Interviewer: The binder covers a patch of strands and neighbouring loops on a DUF6916 domain-containing protein from Skermanella stibiiresistens.

The target sequence is: MGVMMICEVVEIDYFQKQIGNIFMAQIGMEQVELRLIRIKEEVRGPRSTRTPFTLTFANPRDDERLERGRYDLVSEEGRKFQEVNLAPQAVRGQIQTYVAFFR

The starting nanobody is: QVQLQESGGGLVQPGGSLRLSCAASGRTDDVLAMSWFRQAPGKEREFVAVAFWEGNVMFYADSVQGRFTVSRDDAKNTVYLQMNSLKPEDTAVYYCAIFEEDDDFNPPQYWGQGTQVTVSA

This is the structural model for those sequences.
Amino acid sequence: MGVMMICEVVEIDYFQKQIGNIFMAQIGMEQVELRLIRIKEEVRGPRSTRTPFTLTFANPRDDERLERGRYDLVSEEGRKFQEVNLAPQAVRGQIQTYVAFFR
Amino acid sequence: QVQLQESGGGLVQPGGSLRLSCAASGRTDDVLAMSWFRQAPGKEREFVAVAFWEGNVMFYADSVQGRFTVSRDDAKNTVYLQMNSLKPEDTAVYYCAIFEEDDDFNPPQYWGQGTQVTVSA
Repeated sequence: MGVMMICEVVEIDYFQKQIGNIFMAQIGMEQVELRLIRIKEEVRGPRSTRTPFTLTFANPRDDERLERGRYDLVSEEGRKFQEVNLAPQAVRGQIQTYVAFFR
Repeated sequence: QVQLQESGGGLVQPGGSLRLSCAASGRTDDVLAMSWFRQAPGKEREFVAVAFWEGNVMFYADSVQGRFTVSRDDAKNTVYLQMNSLKPEDTAVYYCAIFEEDDDFNPPQYWGQGTQVTVSA
């Protein structure tokens, strides 16, 4: 049904409305603050069922670095995203960024 | 290549203000953010502020929070650093730099030549 396709579009549209906003990454009992700074639509491969996209998050604190892994994220509005794969990028100055790829 | 040009440095008394500019030219397709760093004599270069290209996200070092404001003019590919309530500790060469997104974990990072800010009586 068209509802499933709408839900996939709503996910990227949701993030587009969240650029600049905070997502909390859950690490056991602690949380790390991430700011969503970029959404990039990727090139759709011939076997892809949708256009993949990448989210980029930033954290300027050098005492809050995340390792590559899967994290539950909670948006400012309380919306939850389970097992998001975050991959840290090269650090520039104090700023650490992370990418999350969605198929 | 991206070229960066800082301007606006000078000599100012404590409590004074200066506004620095950093203009970017050349290829800017992969620019993630434009940032300010500073280096005092005998010290390591330290982060001051960053403006991310999307989302109007700004981060500041604790030492300048509330006194400095970064802003940008997208049409001119220019970032500004408004520095208020300047202190002698702010004396440094200020550098503009660009962050690029890096798929290879080691992207080129471009720096300007720097502009001197001196805060003294």

What meets that surface?

Designer: The structures and binding effects here are all computed, and none is measured. Numbering runs sequentially along each chain, without an antibody scheme. On the strands, target I37 meets binder L32 from CDR1 and F52 and V57 from CDR2, while target R38 forms a salt bridge with E101 in CDR3. Binder F37, F47 and F99 lie against the target loop from R92 to I95.

Interviewer: The first variant combines F52→Y and G55→A in CDR2 with P107→A in CDR3. What happens?

Designer: It is expected to enhance affinity and becomes the best design so far. Binder F52 touches target I37, A58 and I95, whereas Y52, in a shifted pose, keeps only I37. Binder G55 grazes target I19 and G20, but alanine's methyl group offers a small hydrophobic partner for I37. Binder A107 loses proline's faint contact with target R92. The mutations carry forward together, and none can take sole credit.

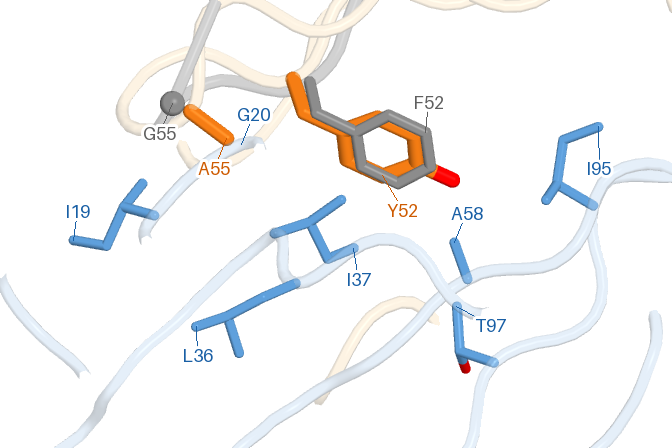
F52→Y and G55→A, with old side chains in gray, new ones in orange, and target residues including I37, A58 and I95 in blue. The close-ups each come from a single predicted structure, whose polar contacts are dashed; the discussion ignores those that don't recur across predictions.

Interviewer: Building on that, what about A55→K?

Designer: The predicted effect is strongly negative. Alanine rests against target I37, while the lysine variant has no reliable pose. A long, charged side chain probably fits poorly beside that hydrophobic residue.

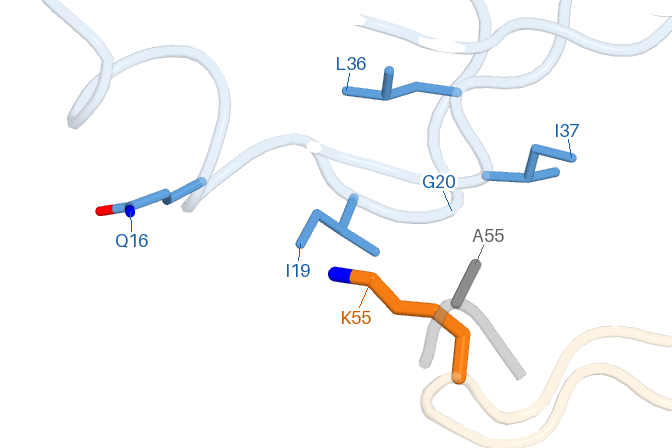
A55→K laid onto the earlier pose, near target I19, G20 and I37.

Interviewer: And Y52→H?

Designer: It scores far below the best design so far. Tyrosine covers target I37, but with histidine the binder cannot be placed confidently. The smaller, more polar ring may be a poor partner for isoleucine.

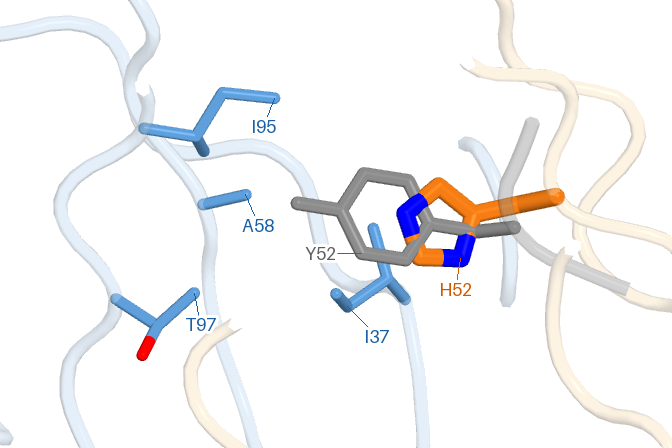
Y52→H with target I37, A58, I95 and T97.

Interviewer: What comes of Y52→E, E54→V and, in CDR3, D104→Q?

Designer: Together they are expected to reduce affinity sharply. Beforehand, binder Y52 meets target I37, E54 meets target I19, and D104 brushes target Q89 and T97. Afterwards the pose is uncertain. A charge beside I37 is a plausible cause, though this variant does not isolate it.

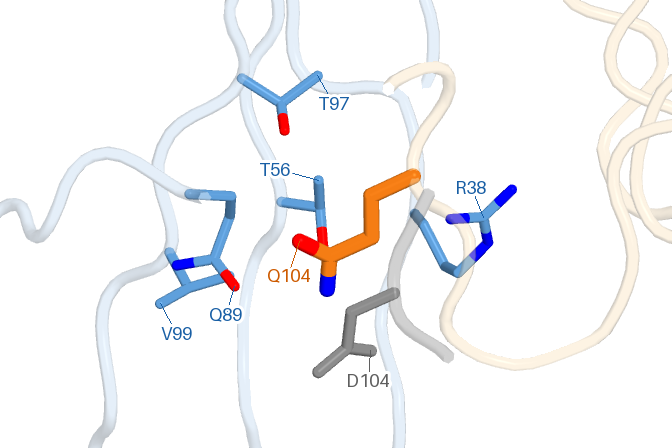
D104→Q with target residues including R38, Q89 and T97.

Interviewer: How about A55→H and V57→W, with N106→T in CDR3?

Designer: That variant scores far lower. It gives no dependable pose to compare with binder A55 on target I37, V57 on target G20, R35 and I37, and N106 skimming the target loop around R92. Two larger rings could crowd CDR2, but the blame cannot be divided.

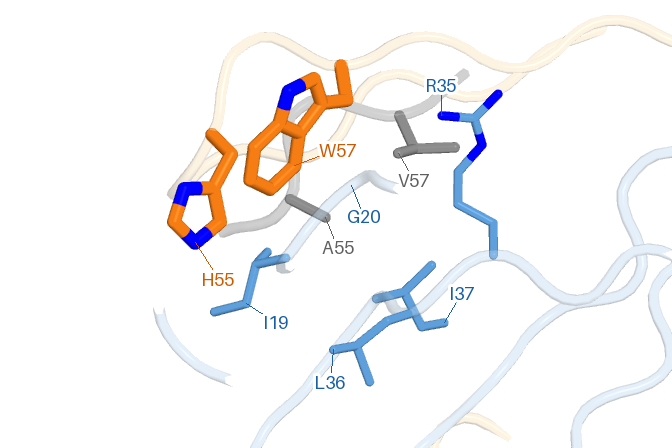
V57→W and A55→H near target G20, R35 and I37.

Interviewer: What does E54→V do alone?

Designer: Its predicted effect is neutral, so it is not kept. Contact with target I19 fades, binder A107 reaches target R92, and binder F99 leaves target Q94. The glutamate seems dispensable, which points to the other mutations in the earlier combination containing E54→V.

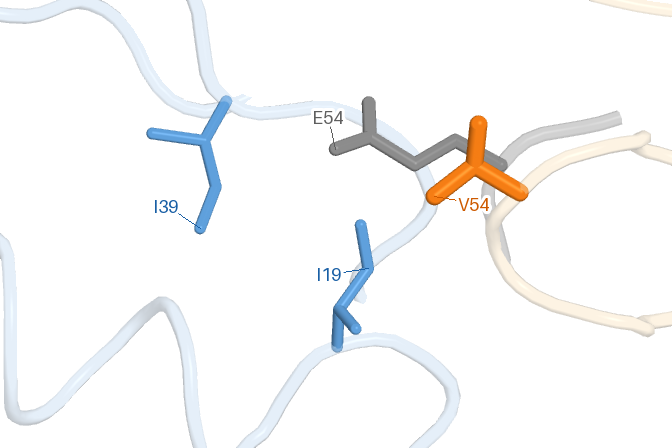
E54→V with target I19 and I39.

Interviewer: And A55→Y?

Designer: It is expected to reduce affinity greatly. Alanine's contact with target I37 gives way to an unresolved pose. Since uncharged tyrosine fares like lysine, size is the likelier problem here.

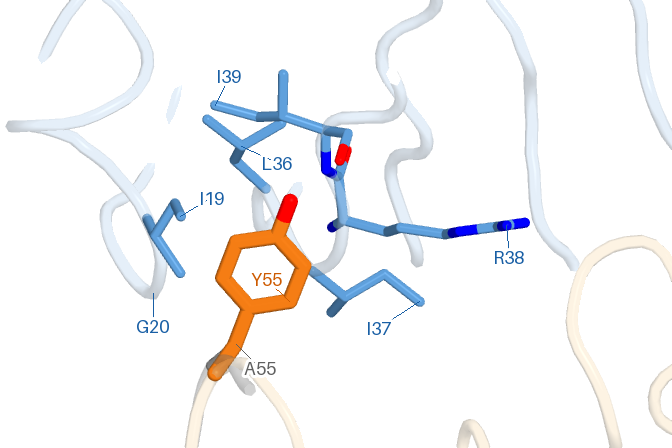
A55→Y laid onto the earlier pose, near target I19, I37 and R38.

Interviewer: What about Y52→L, F99→V and D104→I together?

Designer: The predicted effect is large and negative. The original residues touch target I37, Q94 and, lightly, Q89 and T97, respectively; the new ones cannot be located reliably. All the replacements are hydrophobic, so that property alone seems insufficient when two aromatic rings are removed.

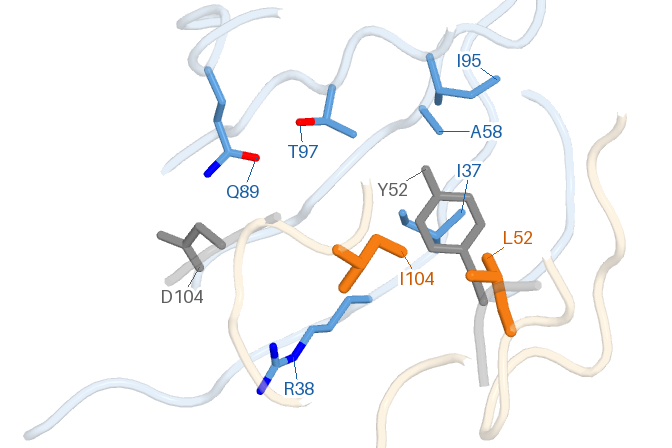
Y52→L and D104→I near target I37, Q89, I95 and T97.

Interviewer: Suppose Y52→F comes with N106→I and A107→L.

Designer: That scores far below the best design so far. Binder F52 adds target A58 and I95 to I37, I106 settles on target A90 where asparagine only skims the loop, and position 107 still has no steady partner. The pose moves, giving binder E54 a salt bridge with target R38 but taking binder F99 off target Q94 and binder F105 off target I37 and T56. The new contacts may not compensate for a disturbed CDR3.

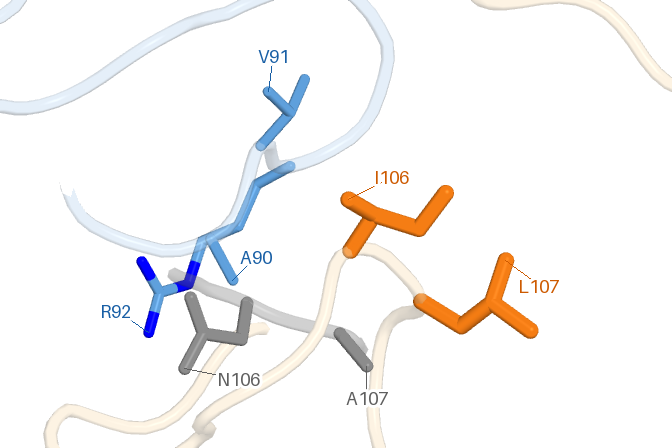
N106→I and A107→L near target A90, V91 and R92, with the old binder laid onto the new pose.

Interviewer: And Y52→F with E101→P and N106→S?

Designer: This one scores about level and is not carried forward. Binder F52 adds target A58 to I37, P101 rests on target R38 where glutamate only grazes it, and S106 loses the light loop contacts. The shifted pose costs the same F99 and F105 contacts as before, while binder L32, F37 and V50 gain others. Phenylalanine can therefore serve at 52, and the previous drop may stem from its companion mutations.

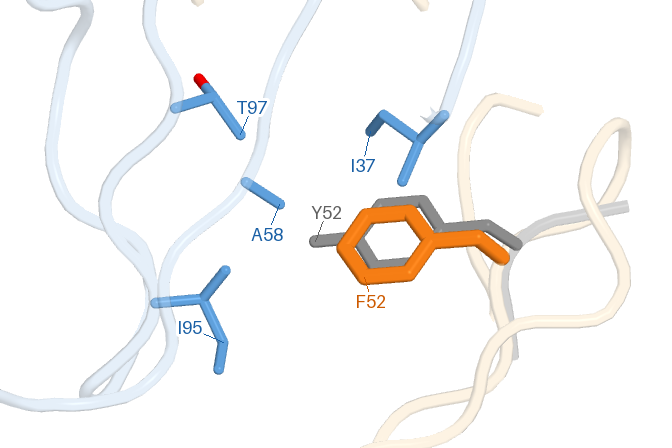
Y52→F with target I37, A58, I95 and T97.

Interviewer: What does Y52→R give?

Designer: A strongly negative predicted effect. With the ring on target I37 replaced, no trustworthy pose emerges. A flexible, charged side chain probably suits this hydrophobic spot badly.

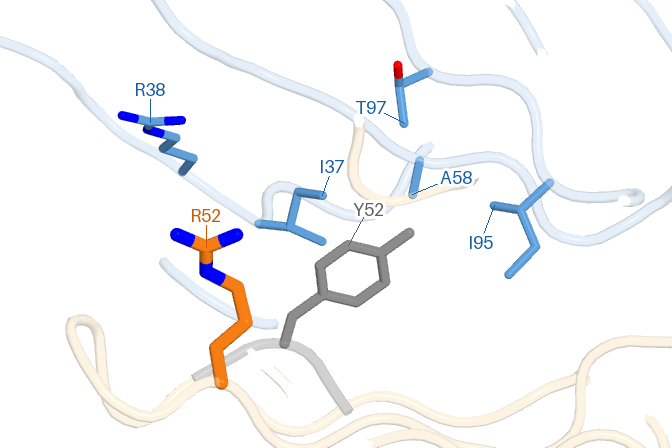
Y52→R near target I37, R38, A58 and I95.

Interviewer: Over in CDR1, what about L32→F?

Designer: Affinity is expected to stay about the same, so leucine remains. Leucine touches target R38, and the larger ring also reaches target I37 and T56. The pose shifts, however, and binder F105 loses those very residues, while F99 leaves target Q94. One ring may simply be standing in for another.

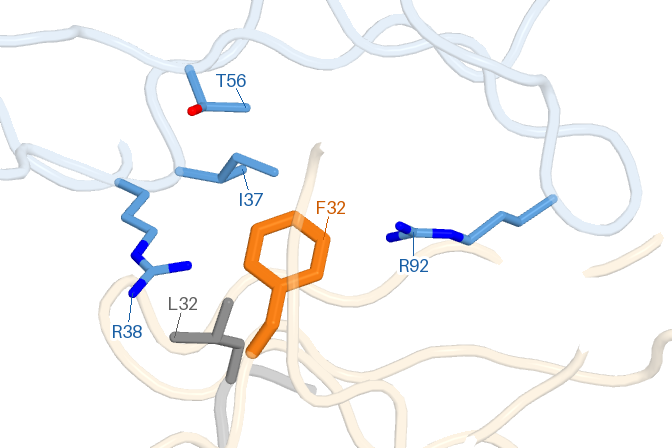
L32→F with target I37, R38, T56 and R92.

Interviewer: And L32→Y?

Designer: The predicted effect is again neutral, and it is not kept. Tyrosine lies against target R38 as leucine does. In the altered pose, binder E54 gains target R38 and a hydrogen bond to the backbone of target I39, while binder F105 leaves target I37 and T56. These changes appear to cancel.

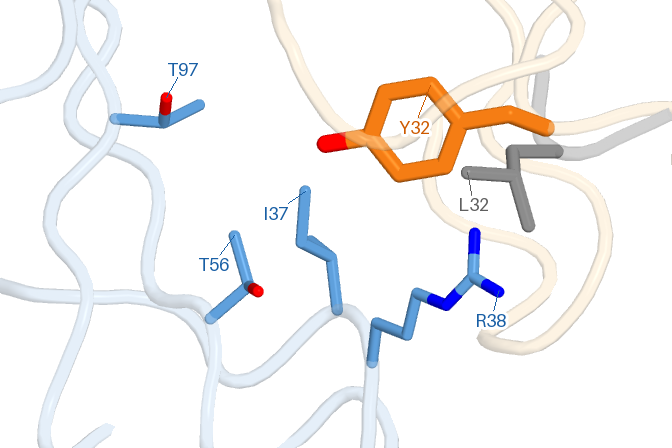
L32→Y with target I37, R38, T56 and T97.

Interviewer: How does Y52→M fare?

Designer: It scores far below the best design so far. Methionine still reaches target I37, but binder E54 loses target I19 and binder F99 loses target Q94. Touching I37 is apparently not enough; a broad, rigid ring may support the interface in a way a flexible chain cannot.

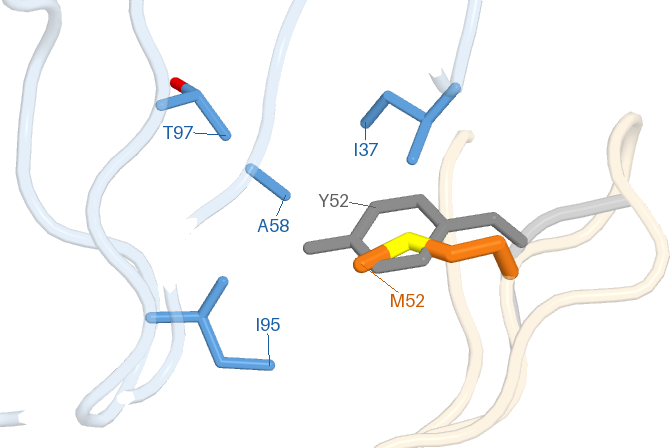
Y52→M with target I37, A58, I95 and T97.

Interviewer: What about its CDR2 neighbour, W53→L?

Designer: The predicted effect is positive, making this the best design so far. Neither tryptophan nor leucine has a steady contact with the target, so the contacts do not explain the gain. An influence on the shape of CDR2 is one possibility.

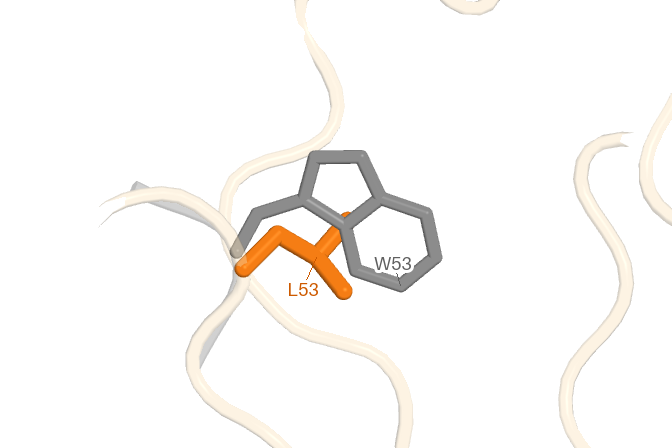
W53→L, with no target residue close enough to be drawn.

Interviewer: With L53 in place, what does F99→L do?

Designer: It is expected to reduce affinity, so phenylalanine stays. The ring touches target Q94, whereas leucine finds no stable partner, and binder F105 also loses target I37 and R38. F99 may both reach the target loop and help position CDR3.

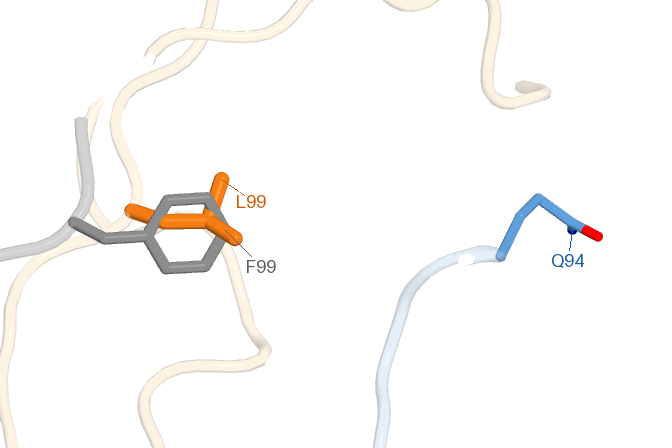
F99→L with target Q94.

Interviewer: And M58→T, in CDR2?

Designer: It scores about the same and is not adopted. Neither residue steadily touches the target. Binder V57 loses target I37, while binder D62 no longer sits near the like-charged target D62, so lost packing and eased repulsion might offset each other.

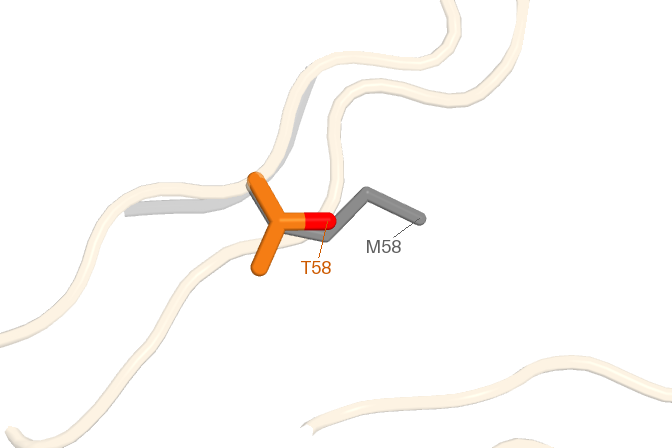
M58→T, with no target residue close enough to be drawn.

Interviewer: Which design is best overall?

Designer: The one carrying F52→Y, W53→L, G55→A and P107→A, which scores far above the start in the predictions.

Its sequence is: QVQLQESGGGLVQPGGSLRLSCAASGRTDDVLAMSWFRQAPGKEREFVAVAYLEANVMFYADSVQGRFTVSRDDAKNTVYLQMNSLKPEDTAVYYCAIFEEDDDFNAPQYWGQGTQVTVSA

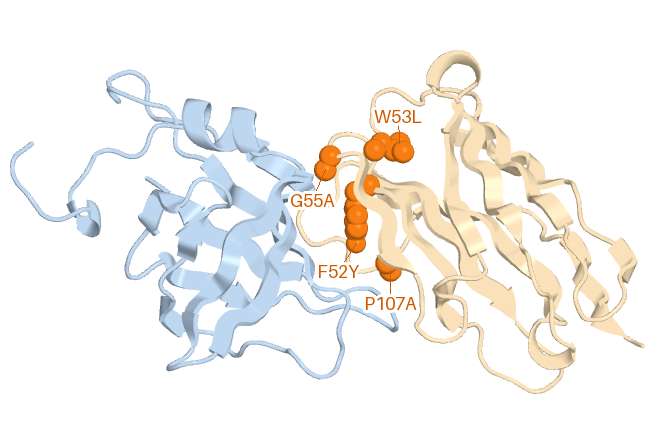
The whole final complex, with the target pale blue, the binder pale orange and the side chains that differ from the start as orange spheres.

Interviewer: What does this target want from a binder?

Designer: The predictions favor close hydrophobic cover of target I37, supplied by binder Y52, A55, V57 and F105. Position 52 does best with tyrosine or, in some combinations, phenylalanine, and 55 with something small. Leucine is preferred to tryptophan at 53, for reasons that remain unclear.

Around that centre, binder F59 spans target R35, A58, P60 and I95. Binder F37 and F99 meet target Q94, binder F47 meets target I95, and the backbone of binder N106 hydrogen-bonds to target R92 and Q94. Of these, only F99 is changed alone, and its ring is favored over leucine.

Binder positions 32, 54 and 58 tolerate the replacements tried, without gain. The predictions argue against bulk at 55, against charged or aliphatic residues or histidine at 52, and against assuming that an added contact helps when it displaces others.